Editing a nanobody against a Mobiluncus mulieris toxin

How does a flexible antibody loop get a grip on a surface that is partly oily and partly polar? The target here, the toxin component of a toxin-antitoxin system from Mobiluncus mulieris, presents strands and loops where aromatic and aliphatic side chains lie among charged ones. A binder has to cover nonpolar surface while supplying partners for the polar groups it takes away from water. All the structures and outcomes that follow are computational predictions, and none comes from an experiment.

Target sequence: MSKIIPSAYKHGFTDADILCAWDNYVWQIVEVQEPPKVIRLGYDSKARALEVGGVFDSEDWLIIHAMKARKKYLQQVPMPVRGYLL

Starting nanobody: QVQLQESGGGLVQPGGSLRLSCAASGFTSSIQYMGWFRQAPGKEREFVAASRKSDGSTNYADSVKGRFTISTDNAKNTVYLQMNSLNSGDTAVYYCAASLTRTGNPTWIGDYIYWGQGTQVTVSS

Co-folded model of the target and the binder:
Amino acid sequence: MSKIIPSAYKHGFTDADILCAWDNYVWQIVEVQEPPKVIRLGYDSKARALEVGGVFDSEDWLIIHAMKARKKYLQQVPMPVRGYLL
Amino acid sequence: QVQLQESGGGLVQPGGSLRLSCAASGFTSSIQYMGWFRQAPGKEREFVAASRKSDGSTNYADSVKGRFTISTDNAKNTVYLQMNSLNSGDTAVYYCAASLTRTGNPTWIGDYIYWGQGTQVTVSS
Repeated sequence: MSKIIPSAYKHGFTDADILCAWDNYVWQIVEVQEPPKVIRLGYDSKARALEVGGVFDSEDWLIIHAMKARKKYLQQVPMPVRGYLL
Repeated sequence: QVQLQESGGGLVQPGGSLRLSCAASGFTSSIQYMGWFRQAPGKEREFVAASRKSDGSTNYADSVKGRFTISTDNAKNTVYLQMNSLNSGDTAVYYCAASLTRTGNPTWIGDYIYWGQGTQVTVSS
């Protein structure tokens, strides 16, 4: 069960928006292996492409970041999958 | 927090067999699935096989279906890759990998967080 911490609300997305994109992501980018840190690219409940950042804390994911997906992460997605995010 | 150790690689003749093992240690209760990838010289690392811990379901790359079998020993937190009918195209470093992602795609390299150091498999006549 993922937990959302205060920093993830900075850009004004709701719990429902964040969890929709996090749980139903289209692509995952591993940024750090230890402790594990990932960026998930997915759609929120309003069909907006979000980047959602999480860190694994030995038991579950802590969602620390959520905003509209930025170009720097979208560019890391292979072209066939990238079409699903645009 | 999770360490993966591969073993069982080596040199084998075409048509031969090898069995790879991967032992997981550390916080293994969080692992959702384990898999095998391989990388030949000058090529990108590619998916080979995966097994989901919760239900034992398996996925295989088309190039290995019918020849390779993934299996698990949950008591030992170990996954195995039985490789039969080996050919020169199977020569590669084989990597064990583990994912913490409950809803992920076991065939996607980006879903895997933890990686072993790899074991060399060489098929030569």

Residues are numbered sequentially along each chain, without an antibody numbering scheme. Every edit is to the nanobody, and each round is compared with the template, meaning the best design so far. The first template is the starting nanobody, which the model cannot place on the target with confidence.

Round 1. The edit is T107->I, in CDR3, the third of the nanobody's binding loops. With no reliable starting pose, T107 has no known partner. The edited design is predicted to bind better and becomes the template. It now settles on the target, yet I107 itself makes no consistent contact, so the contacts do not explain the gain. Replacing a hydroxyl with a hydrocarbon branch may act indirectly, through the shape of the loop.

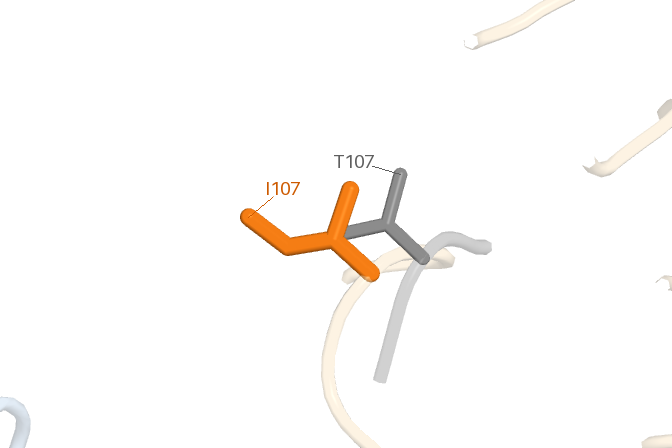
T107->I, with no target residue near enough to draw; close-ups show the old side chain in gray, the new one in orange and target residues in blue. Here and below, any dashes link polar atoms that lie close in one sampled model; only those that persist from model to model count as bonds in the text.

Round 2. I109->A shortens a CDR3 side chain that rests against the target's W27. Predicted binding is reduced, and the template stays. The model can no longer place the nanobody reliably. Alanine leaves only an unbranched methyl group, perhaps too little to support this part of the loop, though this round cannot tell whether the W27 contact itself matters.

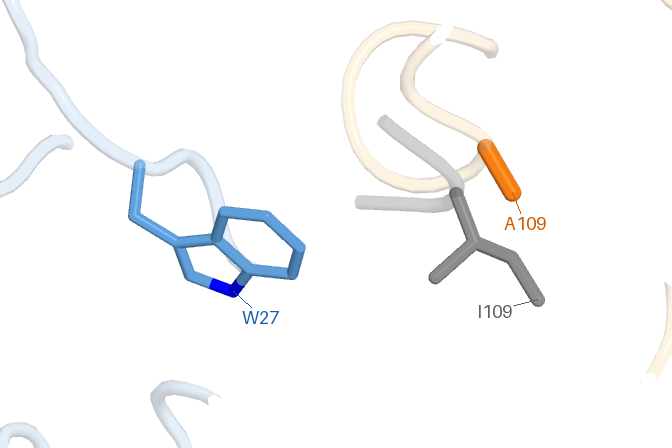
I109->A beside the target's W27.

Round 3. T103->Q changes a CDR3 threonine that hydrogen bonds to the backbone of the target's D23. The edit is predicted to weaken binding greatly and is dropped. No dependable pose remains. Glutamine can also form hydrogen bonds, but its amide sits at the end of a longer, more flexible chain, and probably overshoots a partner that the short threonine reaches easily.

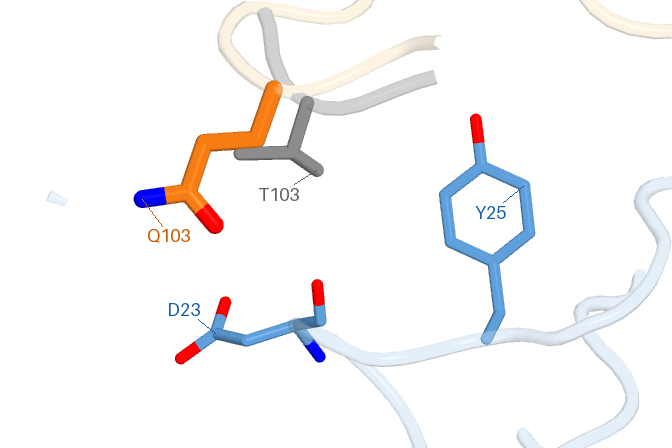
T103->Q with the target's D23 and Y25.

Round 4. I113->F/Y114->W enlarges two neighbors in CDR3. I113 lies against the target's V30, Q33, P36 and W61, with a backbone hydrogen bond to Q33. Y114 touches the target's Q33 and E34 and hydrogen bonds to E34. By the model, the variant is far less likely to bind, so the template is unchanged. Its placement is uncertain. Phenylalanine may crowd the space around position 113, and tryptophan lacks the tyrosine hydroxyl, but the paired edits cannot be judged separately.

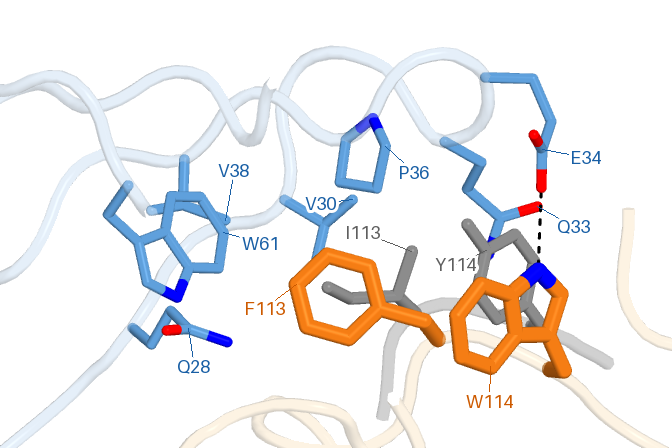
I113->F/Y114->W among the target's V30, Q33, E34, P36 and W61.

Round 5. T103->G/I107->D removes the side chain that bonds to the backbone of the target's D23 and puts a charge at position 107, which has no regular target partner. Predicted binding is sharply reduced, and neither edit is kept. The variant has no well-defined pose. Glycine cannot replace the threonine hydroxyl, and aspartate gives up the hydrophobic character added in round 1. Either change could be responsible.

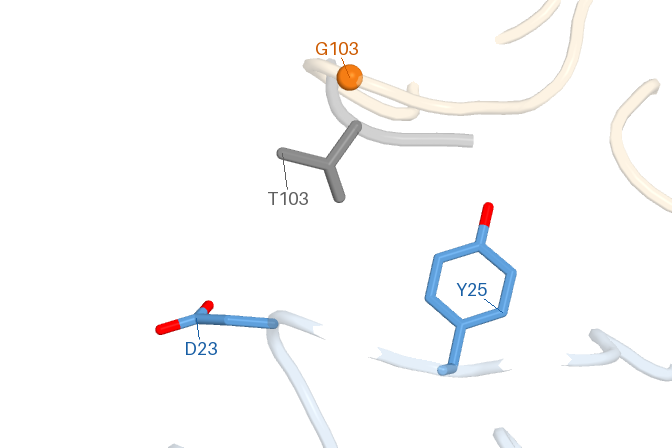
T103->G near the target's D23 and Y25.

Round 6. Y114->K replaces the tyrosine that lies along the target's Q33 and E34 and hydrogen bonds to E34. The design is predicted to bind much worse and is set aside. Lysine might seem a natural partner for glutamate, but no reliable complex emerges. An exposed salt bridge competes with water and often yields little, whereas tyrosine probably helps by combining a rigid, flat surface with a well-placed hydroxyl.

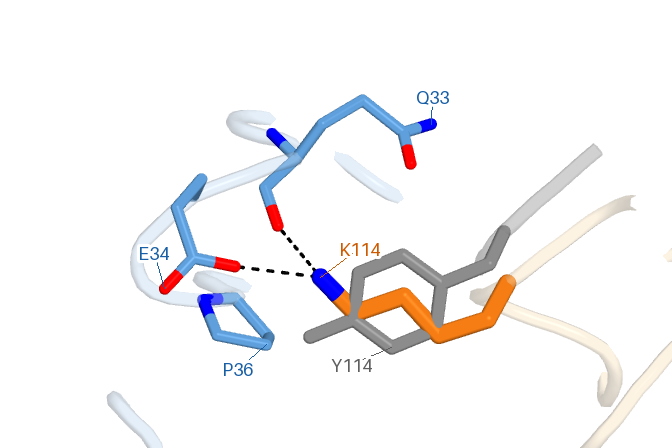
Y114->K with the target's Q33, E34 and P36.

Round 7. In T101->G/R102->Q, the CDR3 threonine being replaced hydrogen bonds to the target's Y25 and R40, while the arginine has no consistent contact in this template. The pair is predicted to diminish binding severely, and the template stands. The model loses track of the pose. Glycine removes a hydroxyl and loosens the backbone, which is a plausible cause, but the loss of the arginine's charge may also contribute.

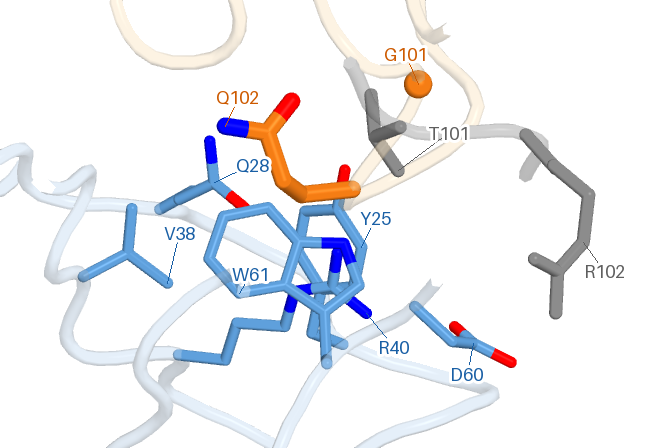
T101->G/R102->Q laid onto the template's pose, with the target's Y25, R40, D60 and W61.

Round 8. W108->Q/D111->E alters two CDR3 residues, the first touching the target's W27 and the second both touching and hydrogen bonding to its Y25. Predicted binding is essentially unchanged, and the template is retained. Q108 and E111 keep those same contacts. Elsewhere, the nanobody's T103 gains a backbone hydrogen bond to the target's Y25, while its T101 loses the bonds to Y25 and R40 and its L100 slips off W61. At least in this pairing, position 108 does not seem to need a large aromatic ring.

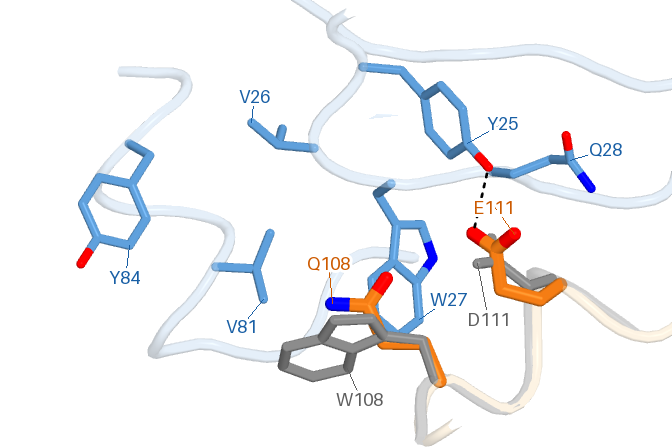
W108->Q/D111->E with the target's Y25, V26, W27 and Q28.

Round 9. I109->T puts a smaller, more polar residue in place of the isoleucine resting on the target's W27. The design is predicted to bind about as well as the template, which stays in place. T109 makes no lasting target contact, and the nanobody's I113 loses touch with the target's W61. Packing from position 109 onto W27 therefore appears dispensable. Threonine and isoleucine both branch at the beta carbon and alanine does not, so an effect on loop shape would fit both this round and round 2.

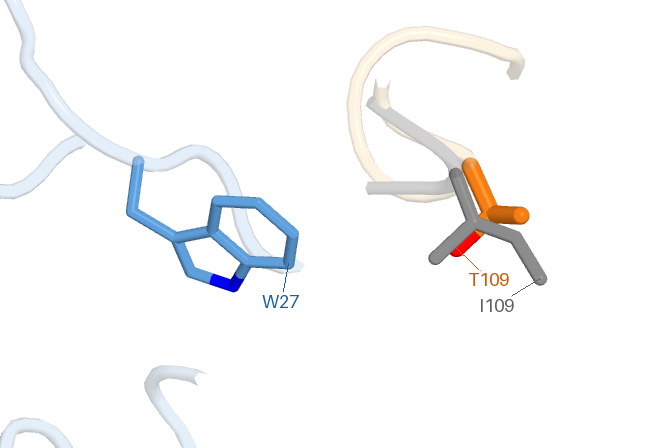
I109->T next to the target's W27.

Round 10. D111->E, now alone, lengthens the acidic side chain that touches and hydrogen bonds to the target's Y25. This is predicted to weaken binding, and it is not adopted. E111 keeps both interactions, but the nanobody's T101 loses its bond to Y25. The extra methylene may disturb the arrangement around that ring. Since round 8 loses the same bond at no net cost, this is a partial explanation at best, and W108->Q seems to have offset the penalty there.

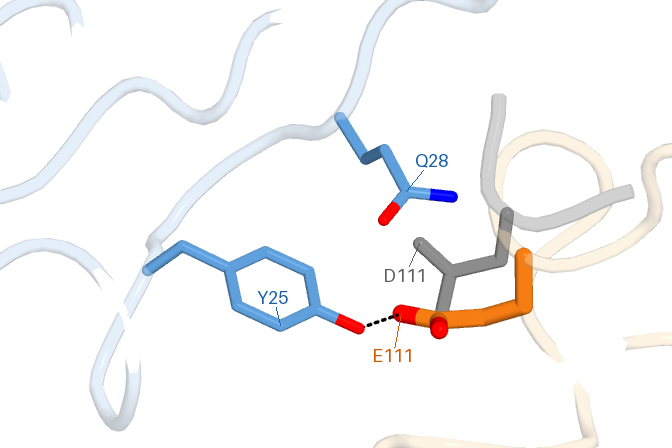
D111->E with the target's Y25 and Q28.

Round 11. L100->Q/D111->E combines that longer acid, beside the target's Y25, with a change to the CDR3 leucine nestled against the target's P36, F56 and W61. The model finds this variant much less likely to bind, and the template holds. No credible pose is found. D111->E alone costs less and preserves the pose, so L100->Q probably adds the further damage. A polar amide is a poor match for a patch made of proline and aromatic rings.

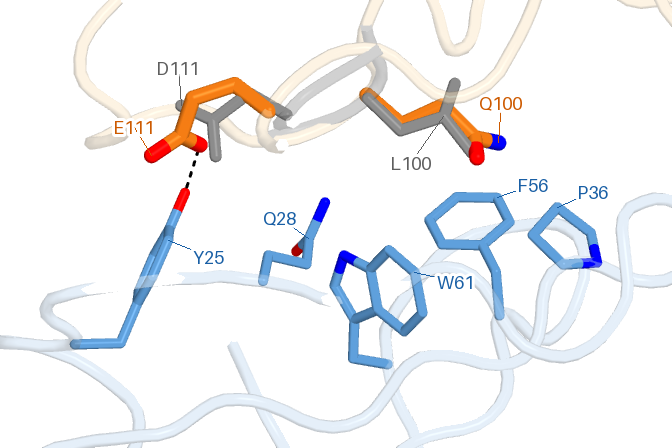
L100->Q/D111->E with the target's Y25, Q28, P36, F56 and W61.

Round 12. G104->M/G110->Q adds side chains to two CDR3 glycines. G104 only grazes the target's Y25, and G110 makes a backbone hydrogen bond to its Q28. Predicted binding falls steeply, so both edits are discarded. With no trustworthy pose, there are no new contacts to explain the drop. Methionine might hinder a turn at 104, or glutamine might suit the surroundings of 110 poorly, and this round cannot distinguish the two.

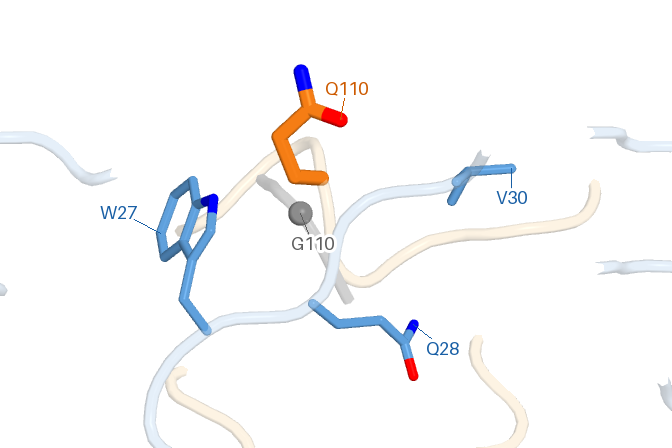
G110->Q with the target's W27, Q28 and V30.

Round 13. I113->L swaps one isomer for another at the position that contacts the target's V30, Q33, P36 and W61 and bonds through its backbone to Q33. The variant is predicted to bind far worse and is not carried forward. It cannot be placed with confidence. Size and hydrophobicity hardly change, so shape is the likely issue. Isoleucine branches closer to the backbone, which may both fit this surface and favor the extended conformation that presents the backbone bond.

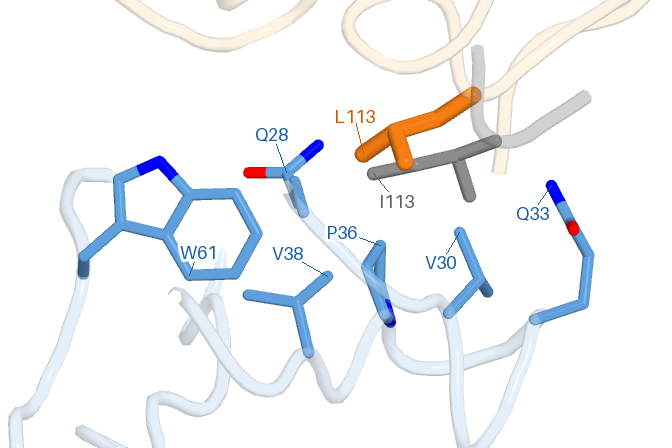
I113->L among the target's V30, Q33, P36, V38 and W61.

Round 14. Y33->S/T101->S trims the nanobody's Y33, a CDR1 residue with no regular target contact, and the threonine that hydrogen bonds to the target's Y25 and R40. Predicted binding is improved, and this design becomes the template. S101 keeps both bonds, S33 makes no steady contact, and the nanobody's D111 gains a backbone bond to the target's Q28. A hydroxyl at 101 seems sufficient without the methyl group. Removing bulk may let CDR3 settle more comfortably, but neither edit can claim the gain alone.

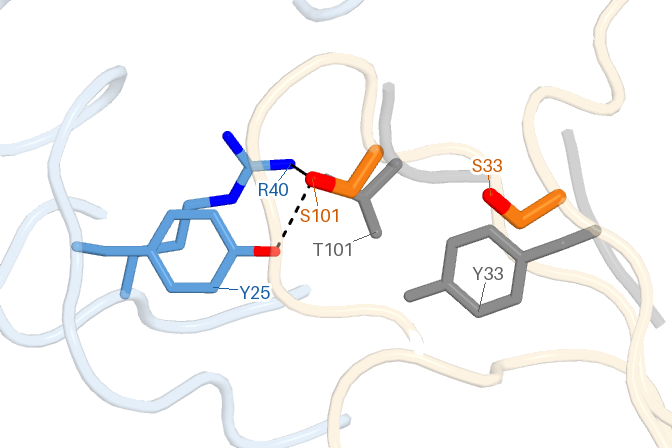
Y33->S/T101->S with the target's Y25 and R40.

Round 15. R102->D reverses the charge of a residue that, in the current template, forms a salt bridge with the target's D60. It is predicted to diminish binding greatly, and the arginine stays. The variant has no reliable pose. Aspartate would turn attraction to D60 into repulsion, which is the simplest explanation, and the charge lost in round 7 may also have mattered.

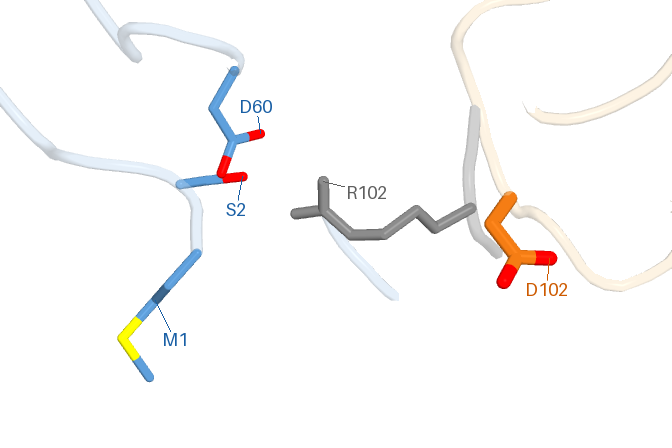
R102->D laid onto the template's pose, with the target's M1, S2 and D60.

Round 16. G110->F places an aromatic ring on the glycine whose backbone hydrogen bonds to the target's Q28. The edit is predicted to strengthen binding and joins the template. F110 keeps the backbone bond and spreads over the target's Y25, V26, W27 and Q28. Meanwhile, the nanobody's W108 leaves V26 and W27, and its D111 loses the backbone bond to Q28. The ring appears to take over this largely hydrophobic surface and cover it more effectively. It also shows that the model does not require glycine at 110.

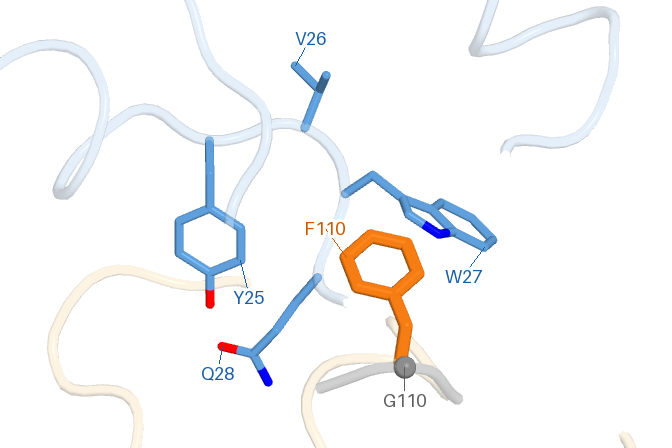
G110->F with the target's Y25, V26, W27 and Q28.

Round 17. L100->Y enlarges the leucine that sits against the target's P36, F56 and W61 and now also makes a backbone hydrogen bond to W61. The design is less likely to bind, by the model, so leucine is kept. Y100 touches the same residues but loses the backbone bond. The nanobody's I113 gains contact with the target's V30, and its Y114 gains a bond to the backbone of the target's Q33, apparently without making up the loss. The bigger ring may push the nanobody's backbone away from W61.

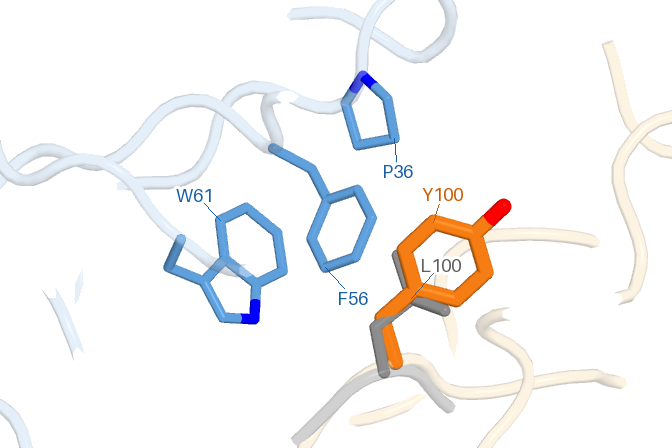
L100->Y against the target's P36, F56 and W61.

Round 18. W108->F/D111->Y changes two residues that now both touch the target's Y25, with D111 also hydrogen bonding to it. Together they are predicted to boost binding, and the variant becomes the template. F108 has no consistent contact, and Y111 only brushes the target's Y25 and Q28. Elsewhere in the nanobody, T103 gains a backbone bond to Y25 and a hydrogen bond to R40, and I113 gains contact with V30. Its S101 and R102 lose their bonds to the target's Y25 and S2, respectively. The benefit probably comes from a reseating of the loop, and it cannot be assigned to either edit.

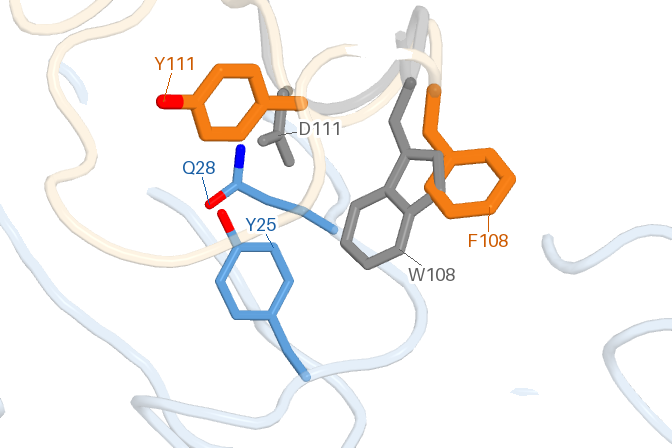
W108->F/D111->Y with the target's Y25 and Q28.

Round 19. F110->G removes the ring that covers the target's Y25 through Q28, at the position whose backbone bonds to Q28. Predicted binding is greatly reduced, and the template keeps F110. The pose is no longer well defined, although earlier templates hold a pose with glycine here. Those also have W108 and D111 against this strand, so with both replaced, the loop probably depends more heavily on the phenylalanine.

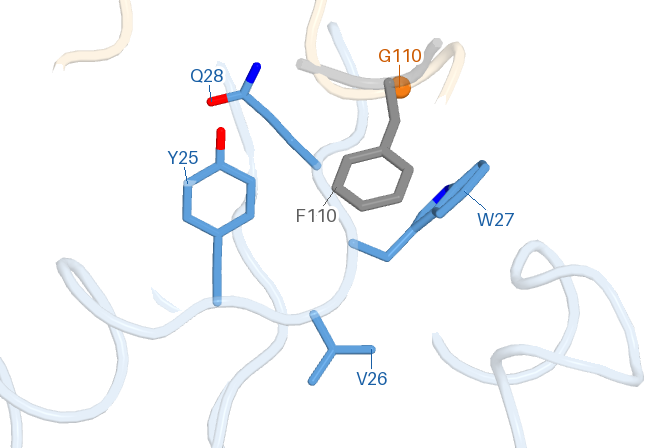
F110->G with the target's Y25, V26, W27 and Q28.

The best design overall is the one from round 18, carrying Y33->S/T101->S/T107->I/W108->F/G110->F/D111->Y. It is predicted to bind far better than the starting nanobody, and its modelled interface is confident.

Final nanobody: QVQLQESGGGLVQPGGSLRLSCAASGFTSSIQSMGWFRQAPGKEREFVAASRKSDGSTNYADSVKGRFTISTDNAKNTVYLQMNSLNSGDTAVYYCAASLSRTGNPIFIFYYIYWGQGTQVTVSS

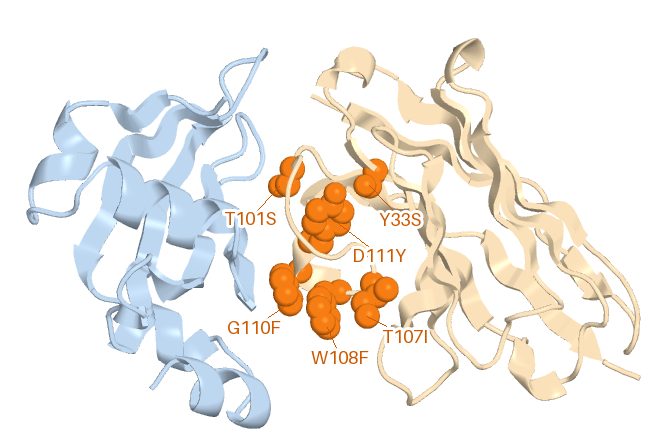
The whole final complex, with the target in pale blue, the nanobody in pale orange and the side chains that differ from the start as orange spheres.

Against this target, the predictions favor an interface carried mainly by CDR3, with hydrophobic anchors of particular shapes. These are leucine at 100 against the target's P36, F56 and W61, phenylalanine at 110 over its Y25 through Q28, and isoleucine at 113 against its V30 and P36. Each anchor also makes a backbone hydrogen bond, to W61, Q28 and Q33 respectively. Outside CDR3, the nanobody's Q1 meets the target's E34 and its S30 meets F56 and S58, though neither position was varied.

Around the anchors, the predictions favor small hydroxyl side chains at 101 and 103 near the target's Y25 and R40, arginine at 102 opposite its D60, and tyrosine at 114 beside its E34. Positions 107 to 109 and 111 seem to act largely through the loop's shape, with isoleucine preferred to threonine at 107 and a beta-branched residue favored at 109. The changes to avoid, by the model, are a polar or bulkier residue at 100, an acid at 102, a long side chain at 103, loss of the ring at 110 or 114, and even a swap as mild as leucine at 113.